# Interface edits in a nanobody designed against the RcoM LytTR domain

The target is the LytTR-type DNA-binding domain of RcoM, a carbon monoxide-responsive transcriptional regulator from Rhodospirillum rubrum. The modelled site spans a strand, a helix near the C-terminus and neighbouring loops, where exposed leucines lie among charged residues.

Target sequence: VPLGLGETTEFVDTAGVIYLEADGHYSRVHTAFGHSFCPLALAELERRLDPDQFLRVHRSYIVALAHVRAFRKRESGGLLVMDTGAGDLVPIGRAQVTRLRGLLAI

Starting nanobody sequence: QVQLVESGGGLVQAGGSLRLSCAASGSDSRIVYMGWYRQAPGKQRELVAAILSGGNTGYADSVKGRFTISRGNAKNTVYLQMNSLSVEDTAVYYCAAIDPSSWWDDDDDDDNYYWGQGTQVTVSS

Predicted starting complex, target first:
């Protein structure tokens, strides 16, 4: 589903988005092919993106739930392994490990 | 400030059913995480069921297949349908919500939870 964001261009077929990362006042959109610039901050993206598909899991990250490949536990918190070629890692806190472990389909 | 109002507890015979309700007020934002916890005498409070704003649900192993958490049509309302109740389900049941402005925050003490007053569920044999 295309998501109309930004001031000058229609963008973002969200089907290919694996995760979004904060980049100052803007965001970096990660796909299987690399990353792209988004002129919106994560807070704005969180309000606009479909909550059935996307979840903010960290102050600096929103993930596409369908593209979370795996979970790895750490001494404090955990890591989500994303469905990028390199298996990009998204940090989550200890409370989030407890809350999300049963809620995600992994 | 988020305020939670619970209802639906009571006394029920083993094998019976109850439905708990919780409505959250005082938040302009959608509450991402809401859930039900319970505490039996002498035991620690434990998670029973949770639901995300997008509809994902999770359950404690002890209640899977018997309890169902759902969201209601009204904003920030959740239900817990409890079937096939046994005496081991006797507890005070608490509705919980996490402050939507800090849902993703790693600082995970009780400061970011809101709790209802609790509703007693008692299952007689």

All structures are models, and every effect on binding described here comes from a calculation on the interface rather than a laboratory measurement. Numbering is sequential along each chain and follows no antibody scheme.

The starting binder uses all three complementarity-determining regions (CDRs). CDR1 meets target Pro51, Arg99 and Leu103, and CDR2 also lies against Leu103. CDR3 covers parts of the target stretches from Leu55 to Arg59 and from Gly93 to Leu100. Each candidate carries one edit and is compared with the template, meaning the best design up to that point.

## The CDR3 tip and the edge of CDR1

The first candidate has leucine in place of Trp103 in CDR3. The tryptophan rests against target Leu55, Gln96, Arg99 and Leu100 and hydrogen-bonds to the Arg56 backbone, while its own backbone bonds to Gln96 and Arg99. Predicted binding is much weaker, and the edit is dropped. The binder no longer has a reliable placement, which suggests that a smaller, branched side chain cannot stand in for a broad aromatic face.

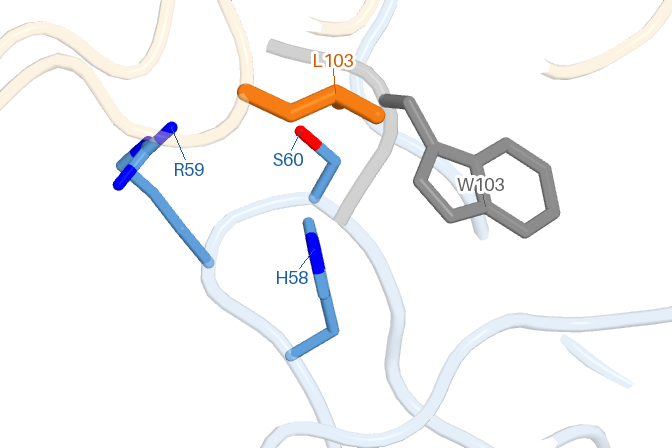
Leucine (orange) in place of binder Trp103 (gray), with target His58, Arg59 and Ser60 in blue. Throughout, dashed lines are the polar contacts of just the one model drawn; the discussion ignores those that don't recur across predictions.

In CDR1, valine in place of Ser29 changes a residue that has no steady contact with the target. Predicted binding is essentially unchanged, so the template stays. Valine also remains off the interface. Elsewhere, binder Arg30 gains a salt bridge to target Asp52, binder Val32 meets target Leu55, and binder Ser53 bonds to the target Pro51 backbone, all without net benefit.

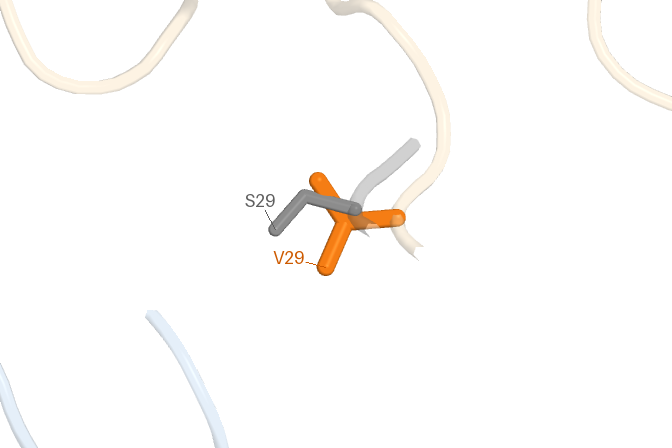
Valine in place of binder Ser29, with no target residue close enough to show.

## CDR2 and the base of CDR3

Binder Asn56 in CDR2 lies against target Leu103 and hydrogen-bonds to its backbone. Leucine in place of Asn56 is predicted to impair binding and is not kept. The packing survives but the hydrogen bond does not, and binder Tyr33 also loses contact with Leu103. Binder Leu52 and Asp108 gain contacts with target Leu55 and Arg94, respectively, which apparently do not make up for the missing amide.

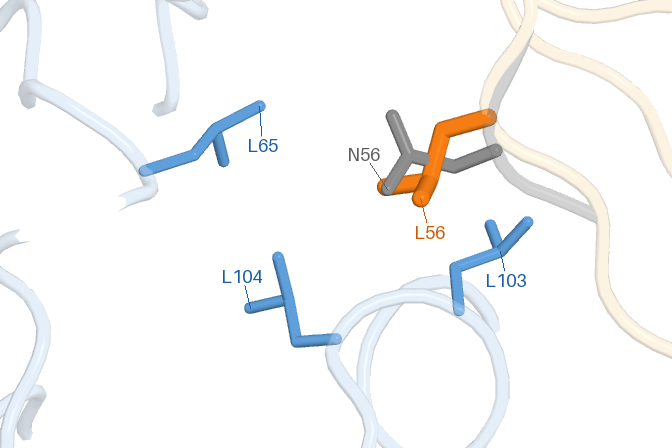
Leucine in place of binder Asn56, with target Leu65, Leu103 and Leu104.

Serine in place of Gly54 adds a side chain where CDR2 only grazes target Pro51 and Asp52. This candidate is predicted to bind slightly more tightly and becomes the template. Ser54 sits against target Asp52, while binder Asp108 reaches target Arg94. A small polar group plausibly adds contact without placing a greasy surface beside the carboxylate.

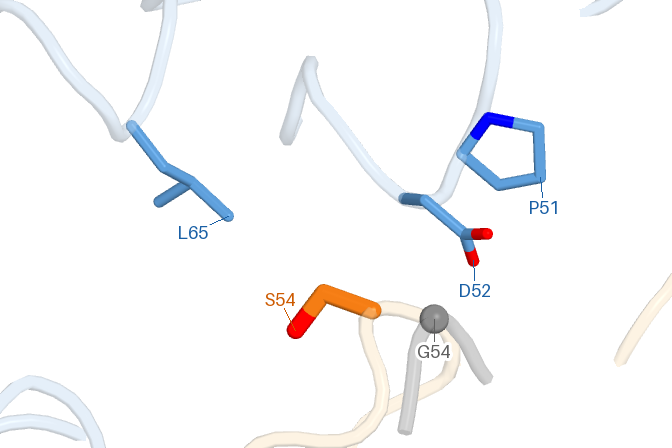
Serine in place of binder Gly54, with target Pro51, Asp52 and Leu65.

Near the base of CDR3, the next edit puts tyrosine in place of Asn112, which makes only marginal contact with target Arg99. Predicted binding is far weaker, and asparagine stays. No dependable complex emerges. The faint original contact does not explain so large an effect, although the bulky ring may disturb the shape of the loop.

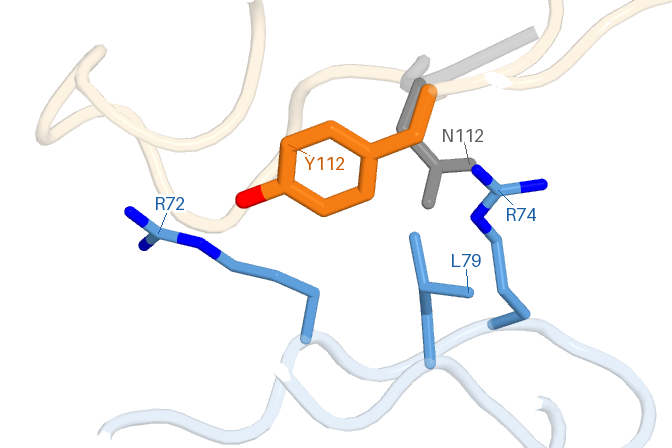
Tyrosine in place of binder Asn112, with target Arg72, Arg74 and Leu79.

Alanine in place of Gly58 adds a methyl group to a CDR2 position just within reach of target Leu103. The edit is predicted to improve binding and is carried forward with Ser54. Ala58 fits against both Gly102 and Leu103 of the target. The methyl probably fills a shallow gap, extending the nonpolar surface around the leucine.

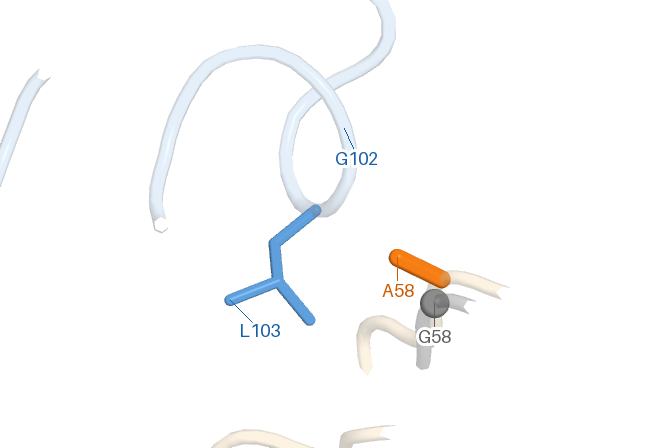
Alanine in place of binder Gly58, with target Gly102 and Leu103.

## CDR1 and the centre of the site

The next candidate carries methionine in place of Ile31, a CDR1 residue with no lasting target contact. Predicted binding stays about level, and the edit is set aside. Methionine likewise finds no partner. Elsewhere, binder Ser53, Asp106 and Asp109 gain contacts with target Pro51, Gly93 and Arg99, respectively. These may be offset by the packing that binder Ile98 loses with Arg99 and binder Trp103 with Gln96.

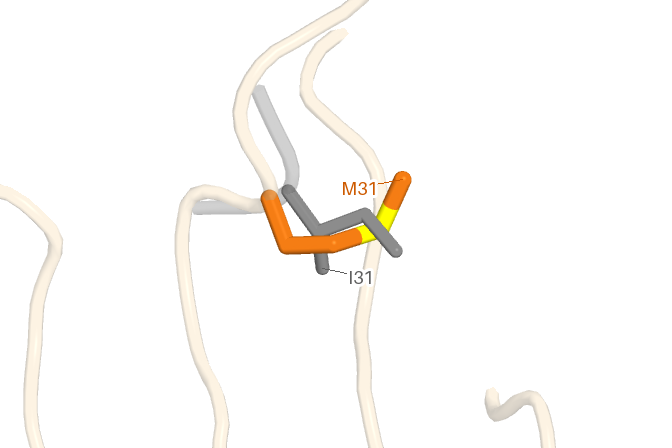
Methionine in place of binder Ile31, with no target residue near enough to draw.

Phenylalanine in place of Trp103 alters the CDR3 ring that covers target Leu55, Gln96, Arg99 and Leu100 and bonds to the Arg56 backbone. The candidate is predicted to bind far more weakly and is discarded. Its position on the target is uncertain. Phenylalanine is smaller and lacks the indole NH, and either difference may matter for the loop as it sits in this template.

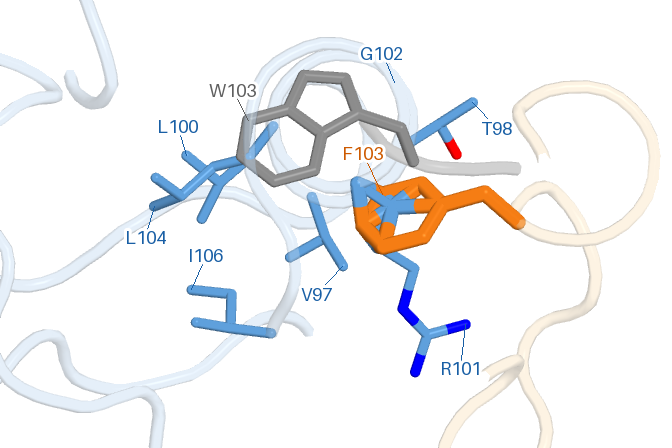
Phenylalanine in place of binder Trp103, with target residues including Val97, Leu100, Arg101 and Leu104.

Binder Tyr33 in CDR1 touches both Arg99 and Leu103 of the target. With glutamine in place of Tyr33, predicted binding is much weaker, so tyrosine is retained. The model settles on no convincing arrangement. A flexible amide is probably a poor substitute for a rigid ring against a leucine and the hydrocarbon stem of an arginine.

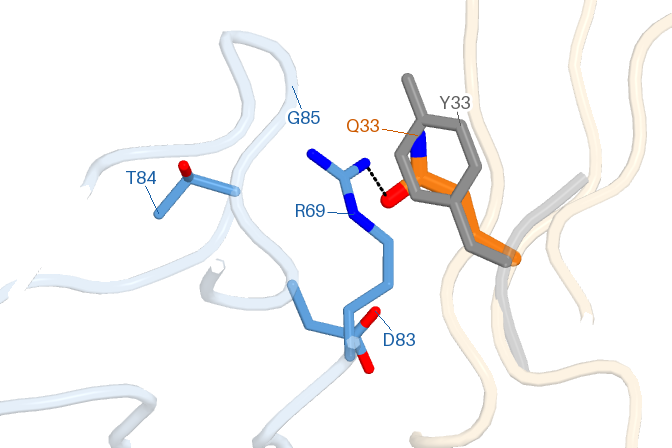
Glutamine in place of binder Tyr33, with target Arg69, Asp83, Thr84 and Gly85.

Asparagine in place of Trp103 brings an amide to the CDR3 position that faces target Leu55, Gln96, Arg99 and Leu100 and bonds to Arg56. This edit is predicted to impair binding severely and is rejected. No contacts can be assigned with confidence. Asparagine can donate a hydrogen bond as indole does, so that ability alone seems insufficient on this largely nonpolar patch.

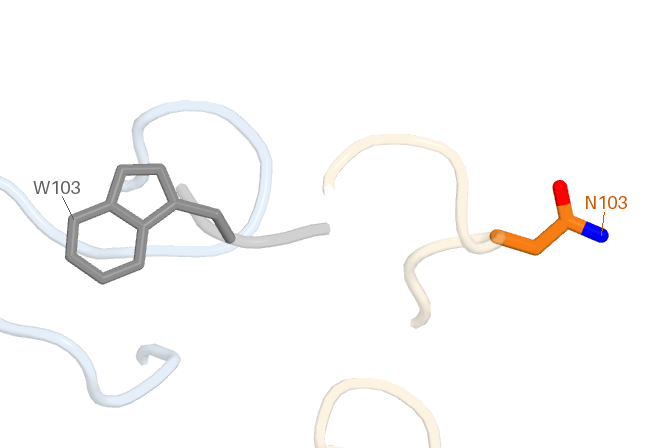
Asparagine in place of binder Trp103, with no target residue close enough to appear.

## The flanks of the site

Tyrosine in place of Asn112 is now tested on the template containing Ala58, where the CDR3 asparagine still only brushes target Arg99. Predicted binding is again far weaker, and the template stands. The complex is poorly defined, so the added CDR2 packing evidently does not compensate for whatever the tyrosine disrupts.

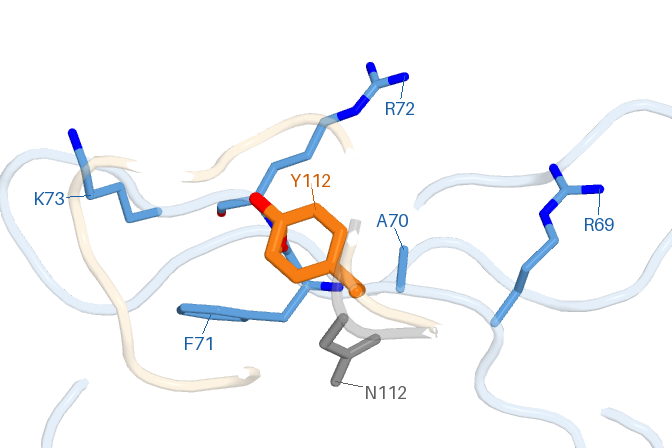
Tyrosine in place of binder Asn112, with the target stretch from Arg69 to Lys73.

In CDR2, phenylalanine in place of Ala58 enlarges the side chain that meets target Gly102 and Leu103. The candidate is predicted to bind much more weakly, and alanine remains. The binder cannot be placed reliably. Together, glycine, alanine and phenylalanine suggest a space with room for a methyl group but not a benzyl group.

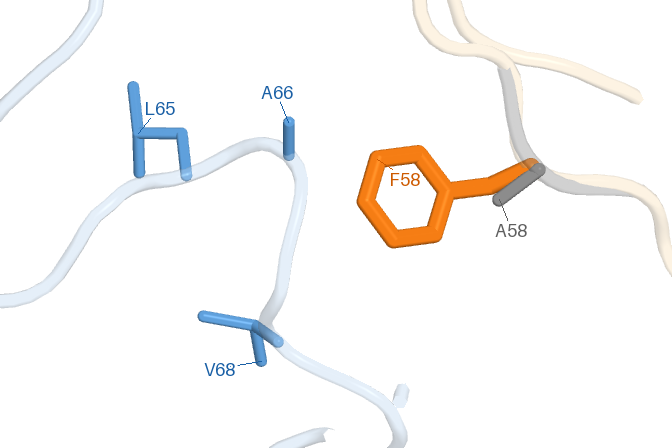
Phenylalanine in place of binder Ala58, with target Leu65, Ala66 and Val68.

Binder Trp104 in CDR3 lies along target Arg56, Val57, His58 and Arg59. Glutamine in place of Trp104 makes predicted binding far weaker and is not adopted. No trustworthy binding geometry remains. Indole rings pack well against arginine and histidine, and glutamine probably offers too little surface to span this stretch.

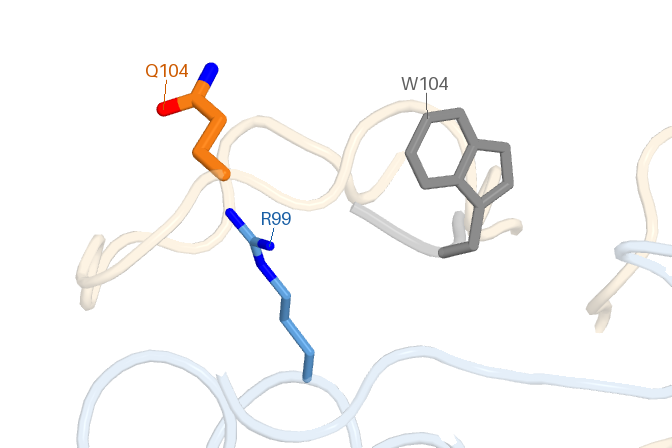
Glutamine in place of binder Trp104, with target Arg99.

## Along the CDR3 loop

Alanine in place of Pro100 changes a CDR3 residue that makes no consistent contact with the target. Predicted binding is stronger, and this candidate becomes the template. Ala100 itself only skims target Glu46, but the wider interface shifts. Binder Arg30 forms a salt bridge with Glu46, framework Arg71 forms one with target Asp52, and binder Ser53 bonds to the target Pro51 backbone. Meanwhile, binder Trp103 loses its bond to target Arg56 and its backbone bond to Gln96, and binder Tyr113 stops packing against target Arg99. Removing proline's backbone constraint may let the binder settle closer to the acidic edge of the site.

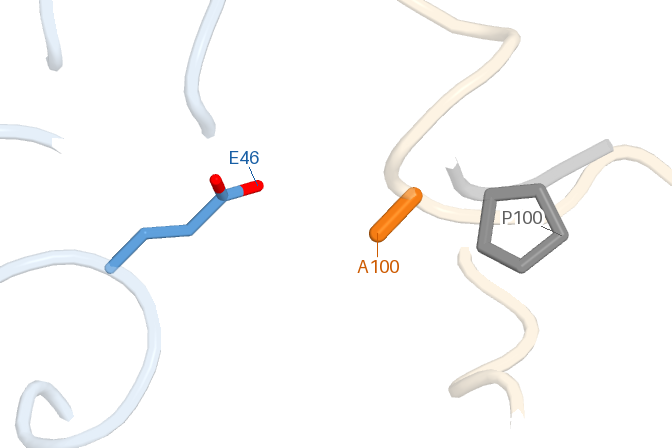
Alanine in place of binder Pro100, with target Glu46.

Further along the loop, glutamate in place of Asp110 lengthens an acidic side chain that has no stable target partner. Predicted binding hardly changes, and aspartate is kept. Glu110 also stays clear of the target, which probably explains the tolerance. Binder Arg30 trades its salt bridge with target Glu46 for a bond to that residue's backbone, and binder Asp108 bonds to the target Ala95 backbone. Packing against target Arg99 passes from binder Tyr33 to Tyr113.

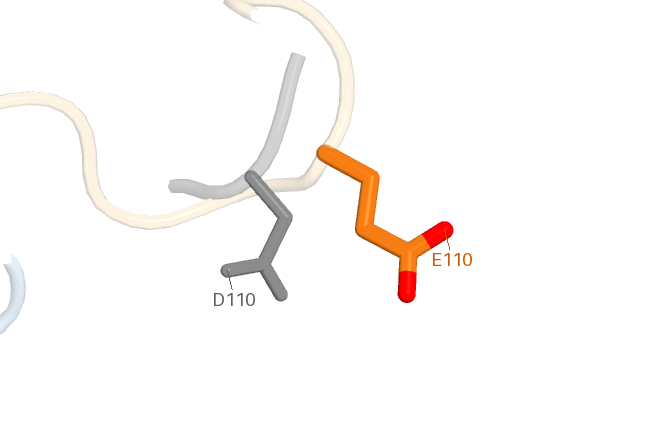
Glutamate in place of binder Asp110, with no target residue in drawing range.

At the start of CDR3, binder Ile98 leans on target Arg99. Tyrosine in place of Ile98 is predicted to impair binding greatly, so the template is unchanged. The resulting complex is too uncertain to interpret. The longer, rigid side chain may crowd the arginine or neighbouring binder residues.

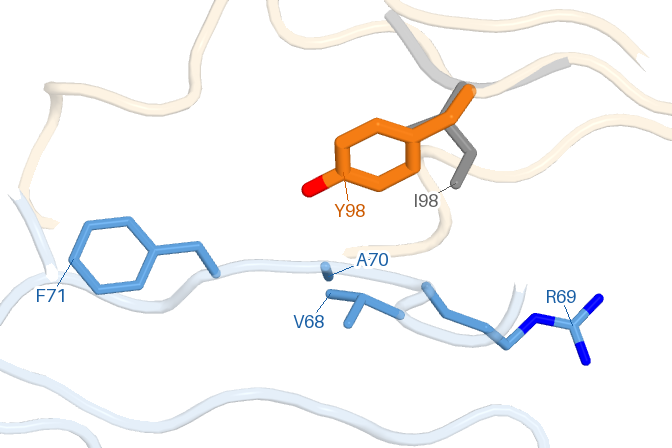
Tyrosine in place of binder Ile98, with target Val68, Arg69, Ala70 and Phe71.

Phenylalanine in place of Trp103 is next applied to the current template, where the tryptophan contacts target Leu55, Gln96, Arg99 and Leu100 and hydrogen-bonds to Gln96. The candidate is predicted to bind more tightly, and the edit is carried forward. Phe103 covers Leu55, Arg99 and Leu100, and its backbone bonds to Gln96 and Arg99. Binder Arg30 gains packing with target Arg47 and bonds to the Glu46 and Leu49 backbones, although target Arg99 loses its packing with binder Tyr33 and its bond to Tyr113.

The same edit gives much weaker predicted binding when binder Pro100 is present, and the two templates differ only at that position. With Ala100, the tryptophan has already given up its bond to target Arg56, so removing the indole may cost little while the smaller ring allows a closer fit.

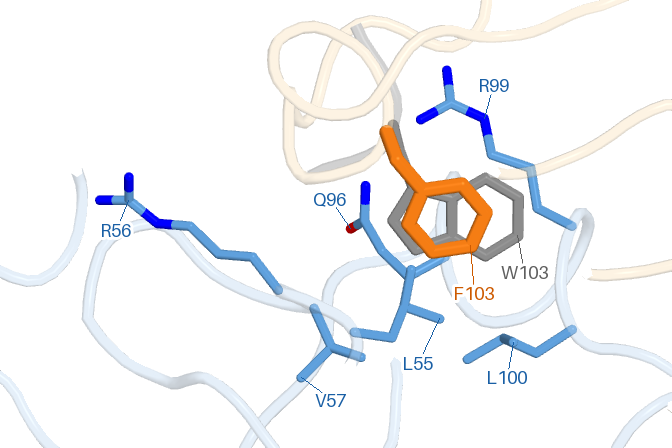
Phenylalanine in place of binder Trp103, with target Leu55, Arg56, Val57, Gln96, Arg99 and Leu100.

Serine in place of Trp104 changes the adjacent residue, which spans target Arg56 to Arg59 and bonds through its backbone to Gln96. Predicted binding is much weaker, and tryptophan stays. The binder has no well-supported orientation. As with glutamine here, loss of the broad ring surface is the likely cause.

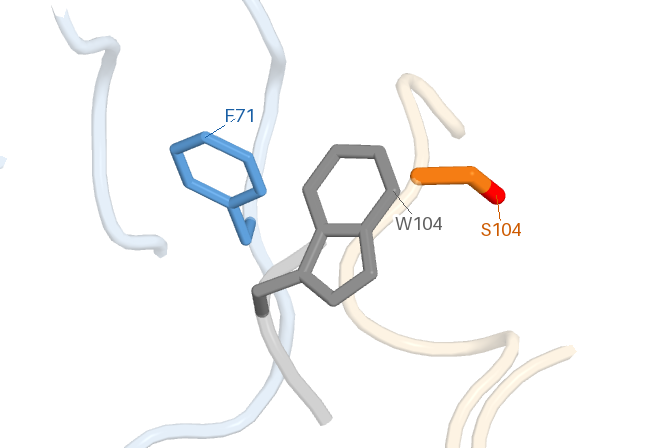
Serine in place of binder Trp104, with target Phe71.

On the template containing Ala100 and Phe103, tyrosine in place of Asn112 again alters a residue in glancing contact with target Arg99. The candidate is predicted to bind more weakly and is not kept. This time the complex holds together, but tyrosine engages Arg99 no more than asparagine does. Binder Arg30 exchanges its salt bridge with target Glu46 for simple packing and loses its contacts with Arg47 and Leu49. The penalty therefore appears indirect, perhaps transmitted through the shape of CDR3.

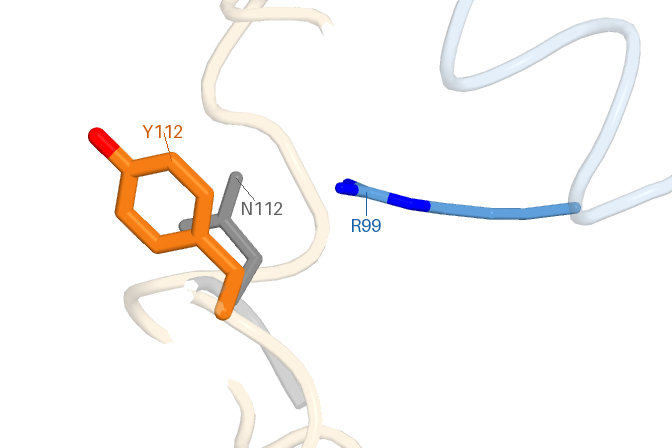
Tyrosine in place of binder Asn112, with target Arg99.

## The whole interface

The best design combines serine in place of Gly54, alanine in place of Gly58, alanine in place of Pro100 and phenylalanine in place of Trp103. Its predicted binding is far stronger than that of the starting nanobody, and its interface is modelled with confidence.

Final nanobody sequence: QVQLVESGGGLVQAGGSLRLSCAASGSDSRIVYMGWYRQAPGKQRELVAAILSSGNTAYADSVKGRFTISRGNAKNTVYLQMNSLSVEDTAVYYCAAIDASSFWDDDDDDDNYYWGQGTQVTVSS

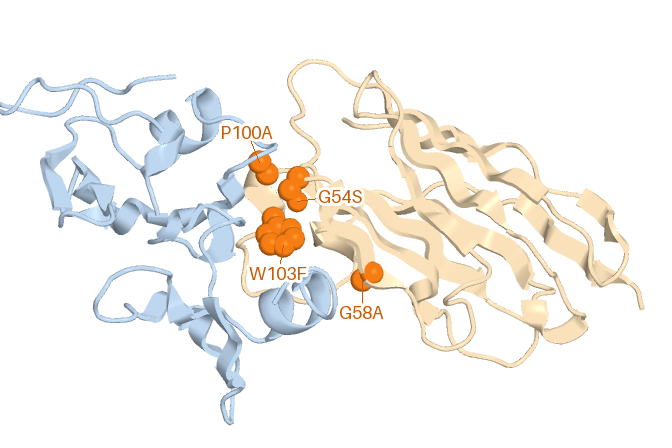
The final complex, with the target in pale blue, the binder in pale orange and the side chains that differ from the start as orange spheres.

The predictions favor a pair of aromatic residues in CDR3. Binder position 103 covers target Leu55, Arg99 and Leu100, with tryptophan preferred alongside binder Pro100 and phenylalanine alongside Ala100. Binder Trp104 covers target Arg56 to Arg59, while the surrounding CDR3 backbone hydrogen-bonds to target Gln96 and Arg99.

Around target Leu103, the favored surface is close-fitting and mostly nonpolar. It comprises binder Tyr33, Ala50, Leu52 and Ala58, with the amide of Asn56 bonding to the target backbone. The acidic edge takes polar and basic partners: binder Arg30 pairs with target Glu46, and framework Arg71 and Lys75 with target Asp52, although no edit tests these salt bridges directly. Serine at binder position 54 gives a slight advantage, and the edits at positions 29, 31 and 110 make little difference.

The predictions disfavor the non-aromatic replacements tried at binder positions 33, 103 and 104, leucine at 56, and bulky rings at 58, 98 and 112. They favor a binder that keeps its aromatic contacts, fills shallow gaps with small side chains, and matches the ring at position 103 to the loop that carries it.